Designing a minibinder for an HPr domain-containing protein

The target is an HPr domain-containing protein from Spirochaetota.

Target sequence: MVRKKAVIKNKAGIHVRPTGVIINSVKNINASIVVRAKGMESDLKDHVSLLAMGLLQGDTVEIIVSGDNEEEVGEKIKELFEKKYDFPPRSEVQP

Starting binder sequence: SLEEKIEALLEELNKMIRAFLKEFPKQGREDFQKKQWKFARKYHKKYKKSSSSPAAQLKTLEEFLKSTRKFKDGMYKYYKKQIKKQQQ

Predicted starting complex, target first:
């Protein structure tokens, strides 16, 4: 079992798009995953539980992994939660 | 498509949560987060049971959104009323 901490770096926090990326990135991992913050938790298997945590820039998330490659999995999940998804905004780039 | 409808409802849910956290009086935000999380936990069980069916996911998400909207509106009205009474 490994425990890691992540600090949310994305300016808009963990909204719908980062949530989808995180869930898809871990869906095939054969390990037990739980993330916790503010007395709330998610197993990263559904959008609603993660979105409902209301994670904003600067929030700390505890990542708990048990199973195959738990250290590597824990580090991957930490990177996913600390990733900057909204840089730069699409409206400012003008497609 | 069902996928486009699901994504739109998830975006509406996200916007409601973030707007509430930004707009709501500081004292009420912690109450909202705790109660919203308890509410989301009940929904989580239904969503997991429907995870293999996009149509069932859409229906469950619509029910959750409707309930969340009603809950948010009730809390907003309550705290606005309490603030006005304290100004007297």

All structures and changes in binding described here are computed predictions, not laboratory measurements.

1. Q: The starting binder has no reliably predicted position on the target, so its contacts are unknown. What follows from mutating its asparagine 14 to leucine in helix 1 and histidine 44 to asparagine in helix 2? A: The design scores below the start. Its placement is also uncertain, leaving no contacts to explain the loss.

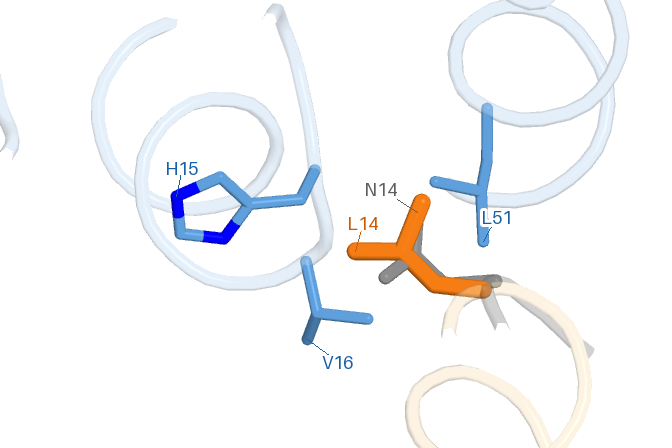
Asparagine 14 to leucine, with the old side chain in gray, the new one in orange, and target His15, Val16 and Leu51 in blue. Throughout, dashed lines are the polar contacts of just the one model drawn; the text follows the consensus of the predictions, so the two can differ.

2. Q: What if helix 2 of the starting binder takes two smaller side chains, tryptophan 37 to phenylalanine and tyrosine 47 to threonine? A: Predicted binding is essentially unchanged, and neither mutation is kept. This design can be placed on the target, but Phe37 only grazes target Glu41, and Thr47 makes no lasting contact.

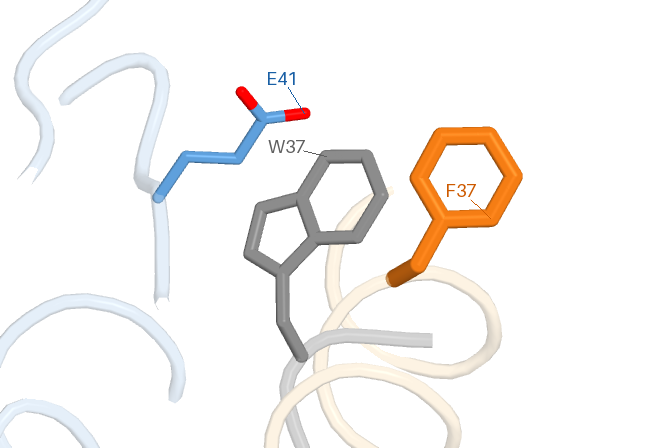
Tryptophan 37 to phenylalanine near target Glu41, with the old binder overlaid on the new pose.

3. Q: How does the starting binder respond to leucine 10 to tyrosine and leucine 21 to alanine, which add a ring at one point on helix 1 and remove bulk at another? A: With a predicted loss. The complex is too uncertain to show which mutation is responsible.

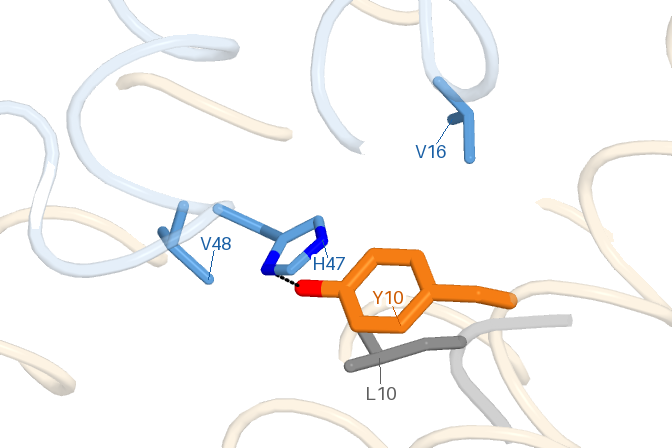
Leucine 10 to tyrosine with target Val16, His47 and Val48, the old binder overlaid on the new pose.

4. Q: Leucine 10 to arginine adds a charge to helix 1, while leucine 61 to phenylalanine adds a ring to helix 3. How does this binder compare with the start? A: It scores below it. No dependable binding arrangement emerges, so the cause stays open.

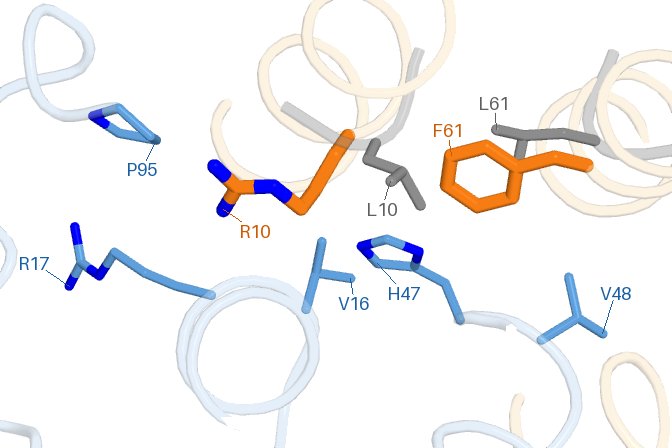
Leucine 10 to arginine and leucine 61 to phenylalanine with target Val16, Arg17, His47, Val48 and Pro95, the old binder overlaid on the new pose.

5. Q: What comes of changing the starting binder's asparagine 14 to valine, a branched nonpolar residue, and lysine 48 to asparagine, which removes a charge from helix 2? A: Predicted binding is reduced. Again, there are no trustworthy contacts to interpret.

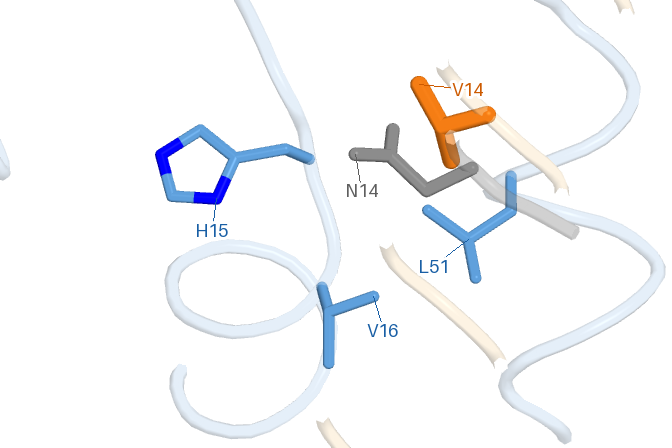
Asparagine 14 to valine, shown with target His15, Val16 and Leu51.

6. Q: Where do arginine 41 to proline in helix 2 and phenylalanine 64 to glutamine in helix 3 leave the binder? A: It scores below the start and still lacks a clear position. Proline within a helix and the loss of a large nonpolar side chain could each unsettle the fold, though no contacts confirm this.

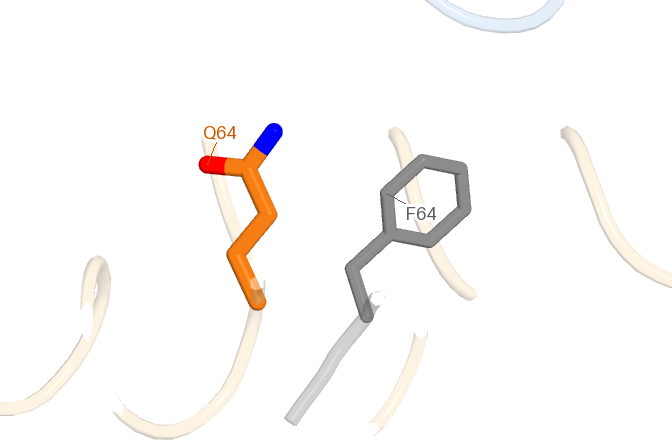
Phenylalanine 64 to glutamine, with the old binder overlaid on the new pose and no target residue near enough to draw.

7. Q: What happens when the starting binder takes asparagine 14 to serine in helix 1 and lysine 34 to glutamine in helix 2? A: Predicted binding is improved, making this the best design so far. The binder now has a defined position, with Ser14 against target His15, while Gln34 rests on target Lys38 and hydrogen bonds to its backbone. The small serine may let helix 1 approach closely, but either mutation could account for the gain. Both carry forward.

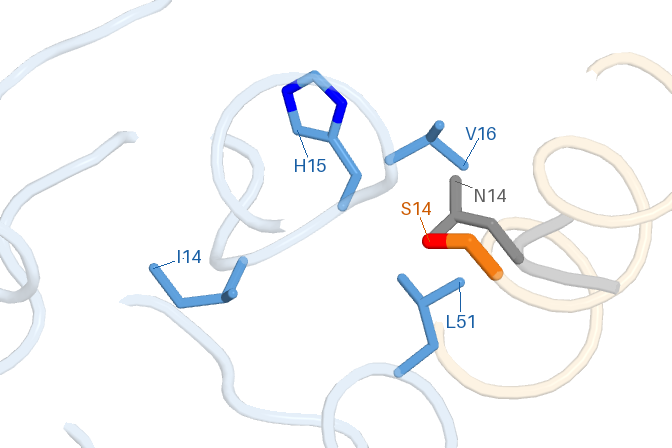
Asparagine 14 to serine, shown with target Ile14, His15, Val16 and Leu51.

8. Q: Binder Gln34 bonds to the backbone of target Lys38, and binder Leu61 just brushes target Val48. What is the effect of glutamine 34 to glutamate with leucine 61 to tyrosine? A: The design scores below the best design so far and can no longer be placed reliably. Glutamate cannot donate a hydrogen bond as glutamine does, which may matter, although the bulkier tyrosine could also be responsible.

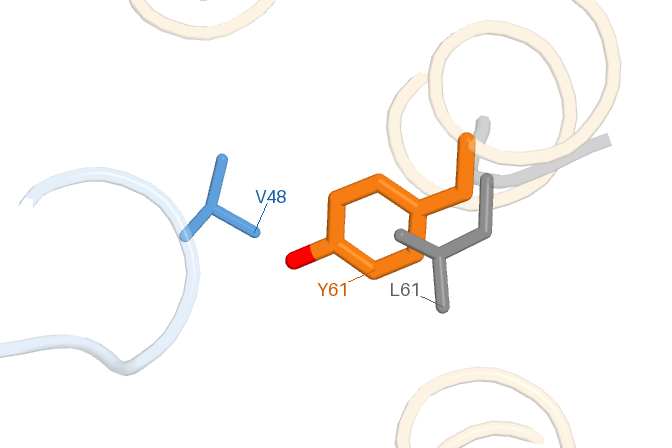
Leucine 61 to tyrosine, shown with target Val48.

9. Q: Binder Trp37 lies against target Met40, Glu41 and Ala52, a helical turn from where Gln34 meets target Lys38. How do glutamine 34 to lysine and tryptophan 37 to phenylalanine fare? A: They bring a predicted loss, and the placement becomes uncertain. The restored lysine might repel target Lys38, and the smaller ring might cover less surface. Phe37 was part of a neutral pair in design 2, so it cannot simply be blamed.

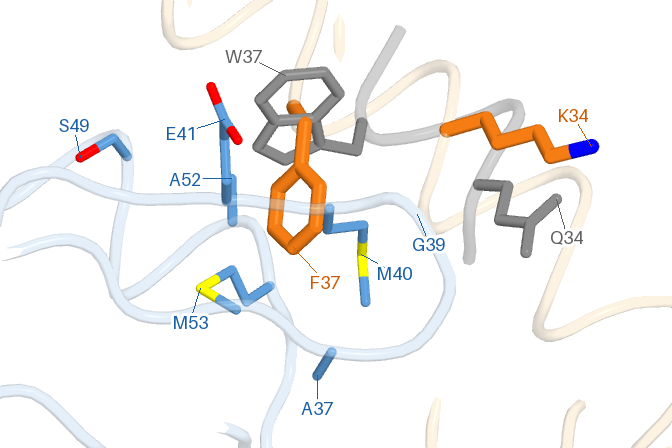
Tryptophan 37 to phenylalanine and glutamine 34 to lysine, overlaid on the earlier pose, with target residues including Met40, Glu41, Ala52 and Met53.

10. Q: Binder Ser14 touches target His15, while binder Lys48 forms a salt bridge with target Asp43 and lies against Asp46. What do serine 14 to leucine and lysine 48 to asparagine do? A: Predicted binding is reduced, and no clear arrangement remains. Leucine may crowd the target, and neutral asparagine cannot form a salt bridge; the two effects are not separated.

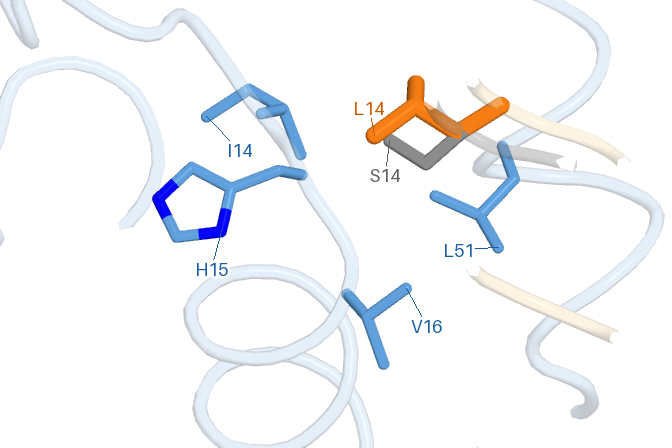
Serine 14 to leucine, shown with target Ile14, His15, Val16 and Leu51.

11. Q: Binder Glu3, at the start of helix 1, has no regular target contact, whereas His44 rests on Val48, Ser49 and Ala52 of a target helix. What about glutamate 3 to proline with histidine 44 to isoleucine? A: The predicted gain is large, and both mutations join the best design so far. Ile44 sits against target Val48 and Ser49, and binder Phe64 now reaches target Ala52. Isoleucine plausibly suits this mostly nonpolar patch better than histidine. Pro3 makes no lasting contact, though an indirect contribution is possible.

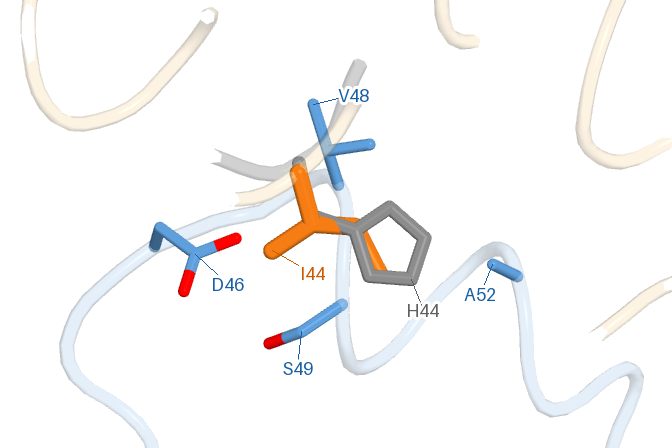
Histidine 44 to isoleucine, shown with target Asp46, Val48, Ser49 and Ala52.

12. Q: Binder Leu10 leans on target His47 and Leu51, and binder Leu61 skims target Val48. What results from trimming leucine 10 to alanine and leucine 61 to alanine? A: A large predicted loss. Ala10 keeps target Leu51 but loses His47, and Ala61 has no consistent partner. Binder Leu21 gains target Leu56, but binder Ile17 loses target Ala52, and binder Arg18 loses target Ala12 and Gly54. Removing the bulk seems to shift helix 1.

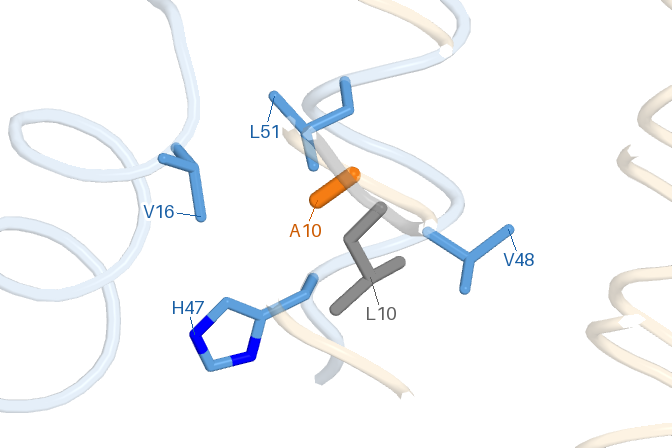
Leucine 10 to alanine, shown with target Val16, His47, Val48 and Leu51.

13. Q: In the best design so far, Ser14 meets target Leu51, and Trp37 spans target Met40, Glu41, Ala52 and Met53. How do serine 14 to isoleucine and tryptophan 37 to isoleucine compare? A: The design scores far below it and has no reliable placement. Isoleucine may be too bulky for the first site and too small to replace a broad ring at the second.

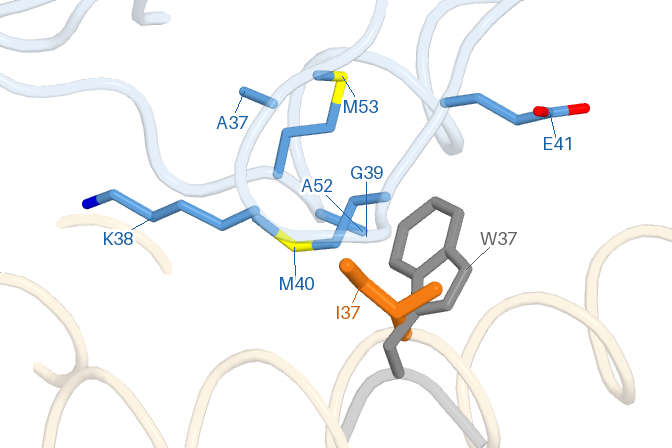
Tryptophan 37 to isoleucine, overlaid on the earlier pose, with target residues including Met40, Glu41, Ala52 and Met53.

14. Q: Binder Leu10 contacts target His47 and Leu51, and binder Ile17 contacts target Ala52. What if both helix 1 residues grow, leucine 10 to tryptophan and isoleucine 17 to phenylalanine? A: Predicted binding is sharply reduced, and the binder loses its defined position. The rings may not fit against the target helix, or may disturb the binder's own core.

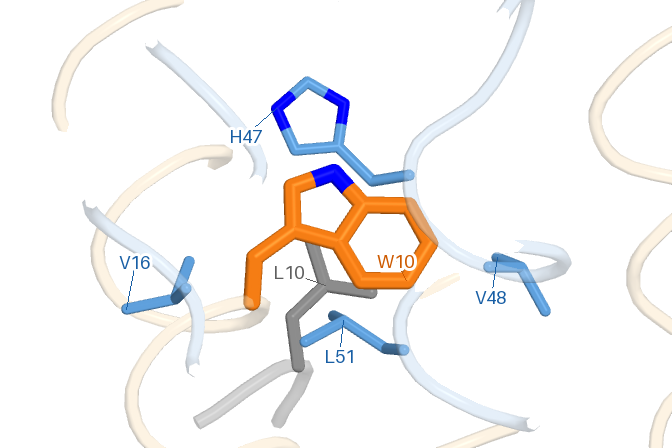
Leucine 10 to tryptophan, shown with target Val16, His47, Val48 and Leu51.

15. Q: Binder Trp37 covers target Met40, Glu41, Ala52 and Met53, and binder Phe64 covers target Val48 and Ala52. What follows from tryptophan 37 to isoleucine with phenylalanine 64 to methionine? A: The predicted loss is large. Ile37 reaches only target Lys38 and Met40, and Met64 only target Val48, although binder Gln33 gains contact with target Lys38. Tryptophan's reach from the target's strand to its helix probably matters, but Met64 may share the blame.

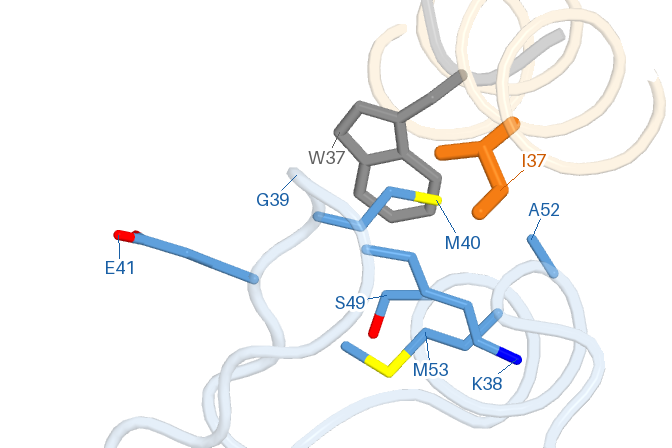
Tryptophan 37 to isoleucine, with target residues including Lys38, Met40, Glu41, Ala52 and Met53.

16. Q: Binder Glu7 in helix 1 grazes target Val16, and binder Ser67 in helix 3 has no persistent target contact. How does the design fare with glutamate 7 to alanine and serine 67 to glycine? A: It scores below the best design so far. Neither new residue engages the target, and binder Phe64 loses target Ala52. Flexible glycine may loosen helix 3, an indirect effect that these contacts cannot establish.

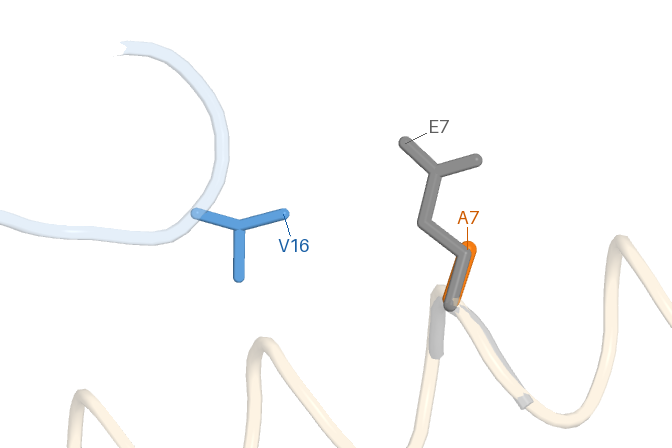
Glutamate 7 to alanine, shown with target Val16.

17. Q: Binder Arg18 in helix 1 hydrogen bonds to the backbone of target Ala12 and touches His15, Gly54 and Leu56, while binder Gln36 in helix 2 has no regular partner. What do arginine 18 to phenylalanine and glutamine 36 to phenylalanine bring? A: A predicted gain, and both are kept. Phe18 nestles among target loop residues Gly13, Ile14, His15, Gly54 and Leu56, and Phe36 meets target Ala52. Binder Ser14 now hydrogen bonds to the backbone of target Val16, and binder Lys22 touches target Ala12. Meanwhile, binder Leu10 loses target Leu51, and binder Ile17 and Phe64 lose target Ala52. A flat ring may fill the space between the loops better than arginine, though neither mutation is tested alone.

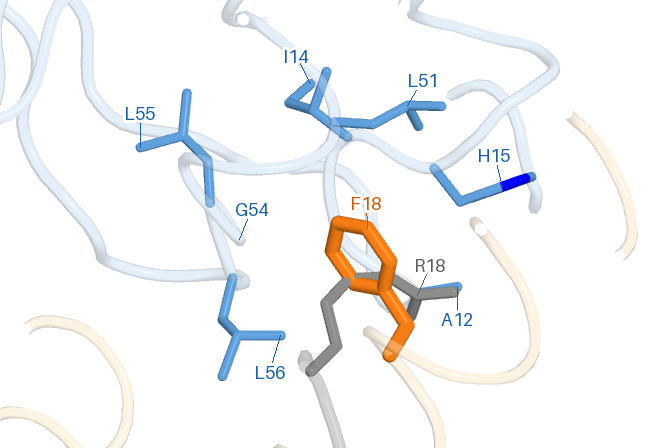
Arginine 18 to phenylalanine, with target residues including Ala12, Ile14, His15, Gly54 and Leu56.

18. Q: Binder Glu11 in helix 1 rests on target Val16, and binder Phe36 on target Ala52. What is the result of glutamate 11 to glutamine with phenylalanine 36 to proline? A: Predicted binding is reduced. Gln11 keeps target Val16, but Pro36 loses touch. Binder Gln33 trades hydrogen bonds to target Asp59 and the Gly54 backbone for the Met53 backbone, and binder Arg41 bonds to the backbone of target Gly39. Proline likely distorts helix 2 as well as removing the ring.

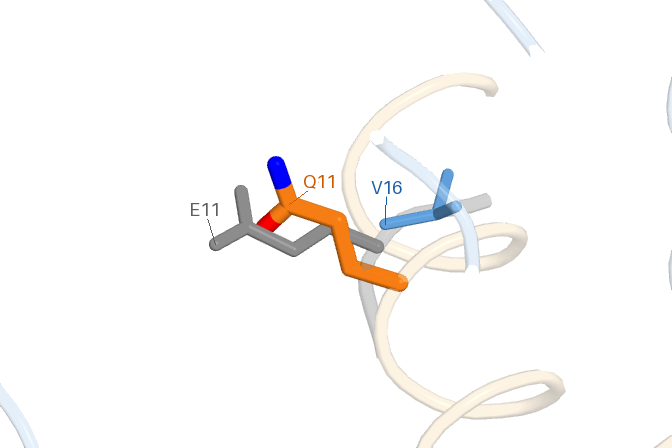
Glutamate 11 to glutamine, shown with target Val16.

19. Q: With binder Glu11 on target Val16 and binder Leu21 on target Gly54 and Leu56, what comes of glutamate 11 to lysine and leucine 21 to asparagine? A: Predicted binding is about level, so neither is kept. Lys11 still touches target Val16, Asn21 retains only target Leu56, and binder Lys22 loses target Ala12. Binder Arg29 gains a salt bridge with target Asp59 and a hydrogen bond to the backbone of target Gln57, perhaps offsetting the lost packing.

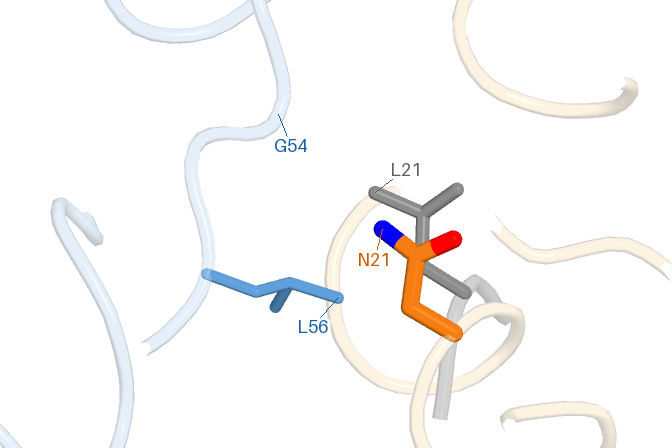
Leucine 21 to asparagine, shown with target Gly54 and Leu56.

The best design overall is design 17, which scores far above the start and has a confidently predicted interface. It carries glutamate 3 to proline, asparagine 14 to serine, arginine 18 to phenylalanine, lysine 34 to glutamine, glutamine 36 to phenylalanine and histidine 44 to isoleucine.

Final binder sequence: SLPEKIEALLEELSKMIFAFLKEFPKQGREDFQQKFWKFARKYIKKYKKSSSSPAAQLKTLEEFLKSTRKFKDGMYKYYKKQIKKQQQ

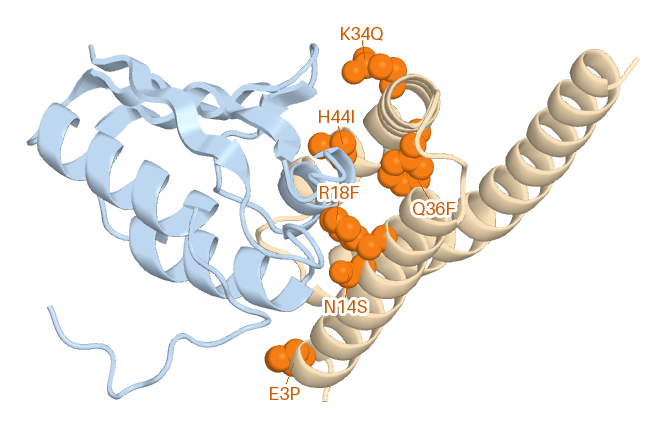
The whole final complex, with the target in pale blue, the binder in pale orange, and side chains that differ from the start as orange spheres.

Because the mutations come in pairs, what this target wants at any single position is an inference. The predictions favor nonpolar cover for the target helix from His47 to Met53: a medium-sized leucine at binder position 10, isoleucine at 44, and aromatic rings at 36 and 64. They also favor tryptophan at 37, bridging that helix and the neighboring strand, and phenylalanine at 18 between the target's loops.

Around this packing, they favor a small serine at binder position 14 to bond with the backbone of target Val16, and lysine at 48 to pair with target Asp43 and Asp46. Binder Gln33, never mutated, hydrogen bonds to target Lys38, Gly54 and Asp59, whereas Gln34 is no longer among the final contacts. Binder position 11 keeps its contact whatever its charge. The predictions argue against larger nonpolar residues at 14, much smaller or larger ones at 10, isoleucine at 37, losing the charge at 48, and proline or glycine in the middle of the binder's helices.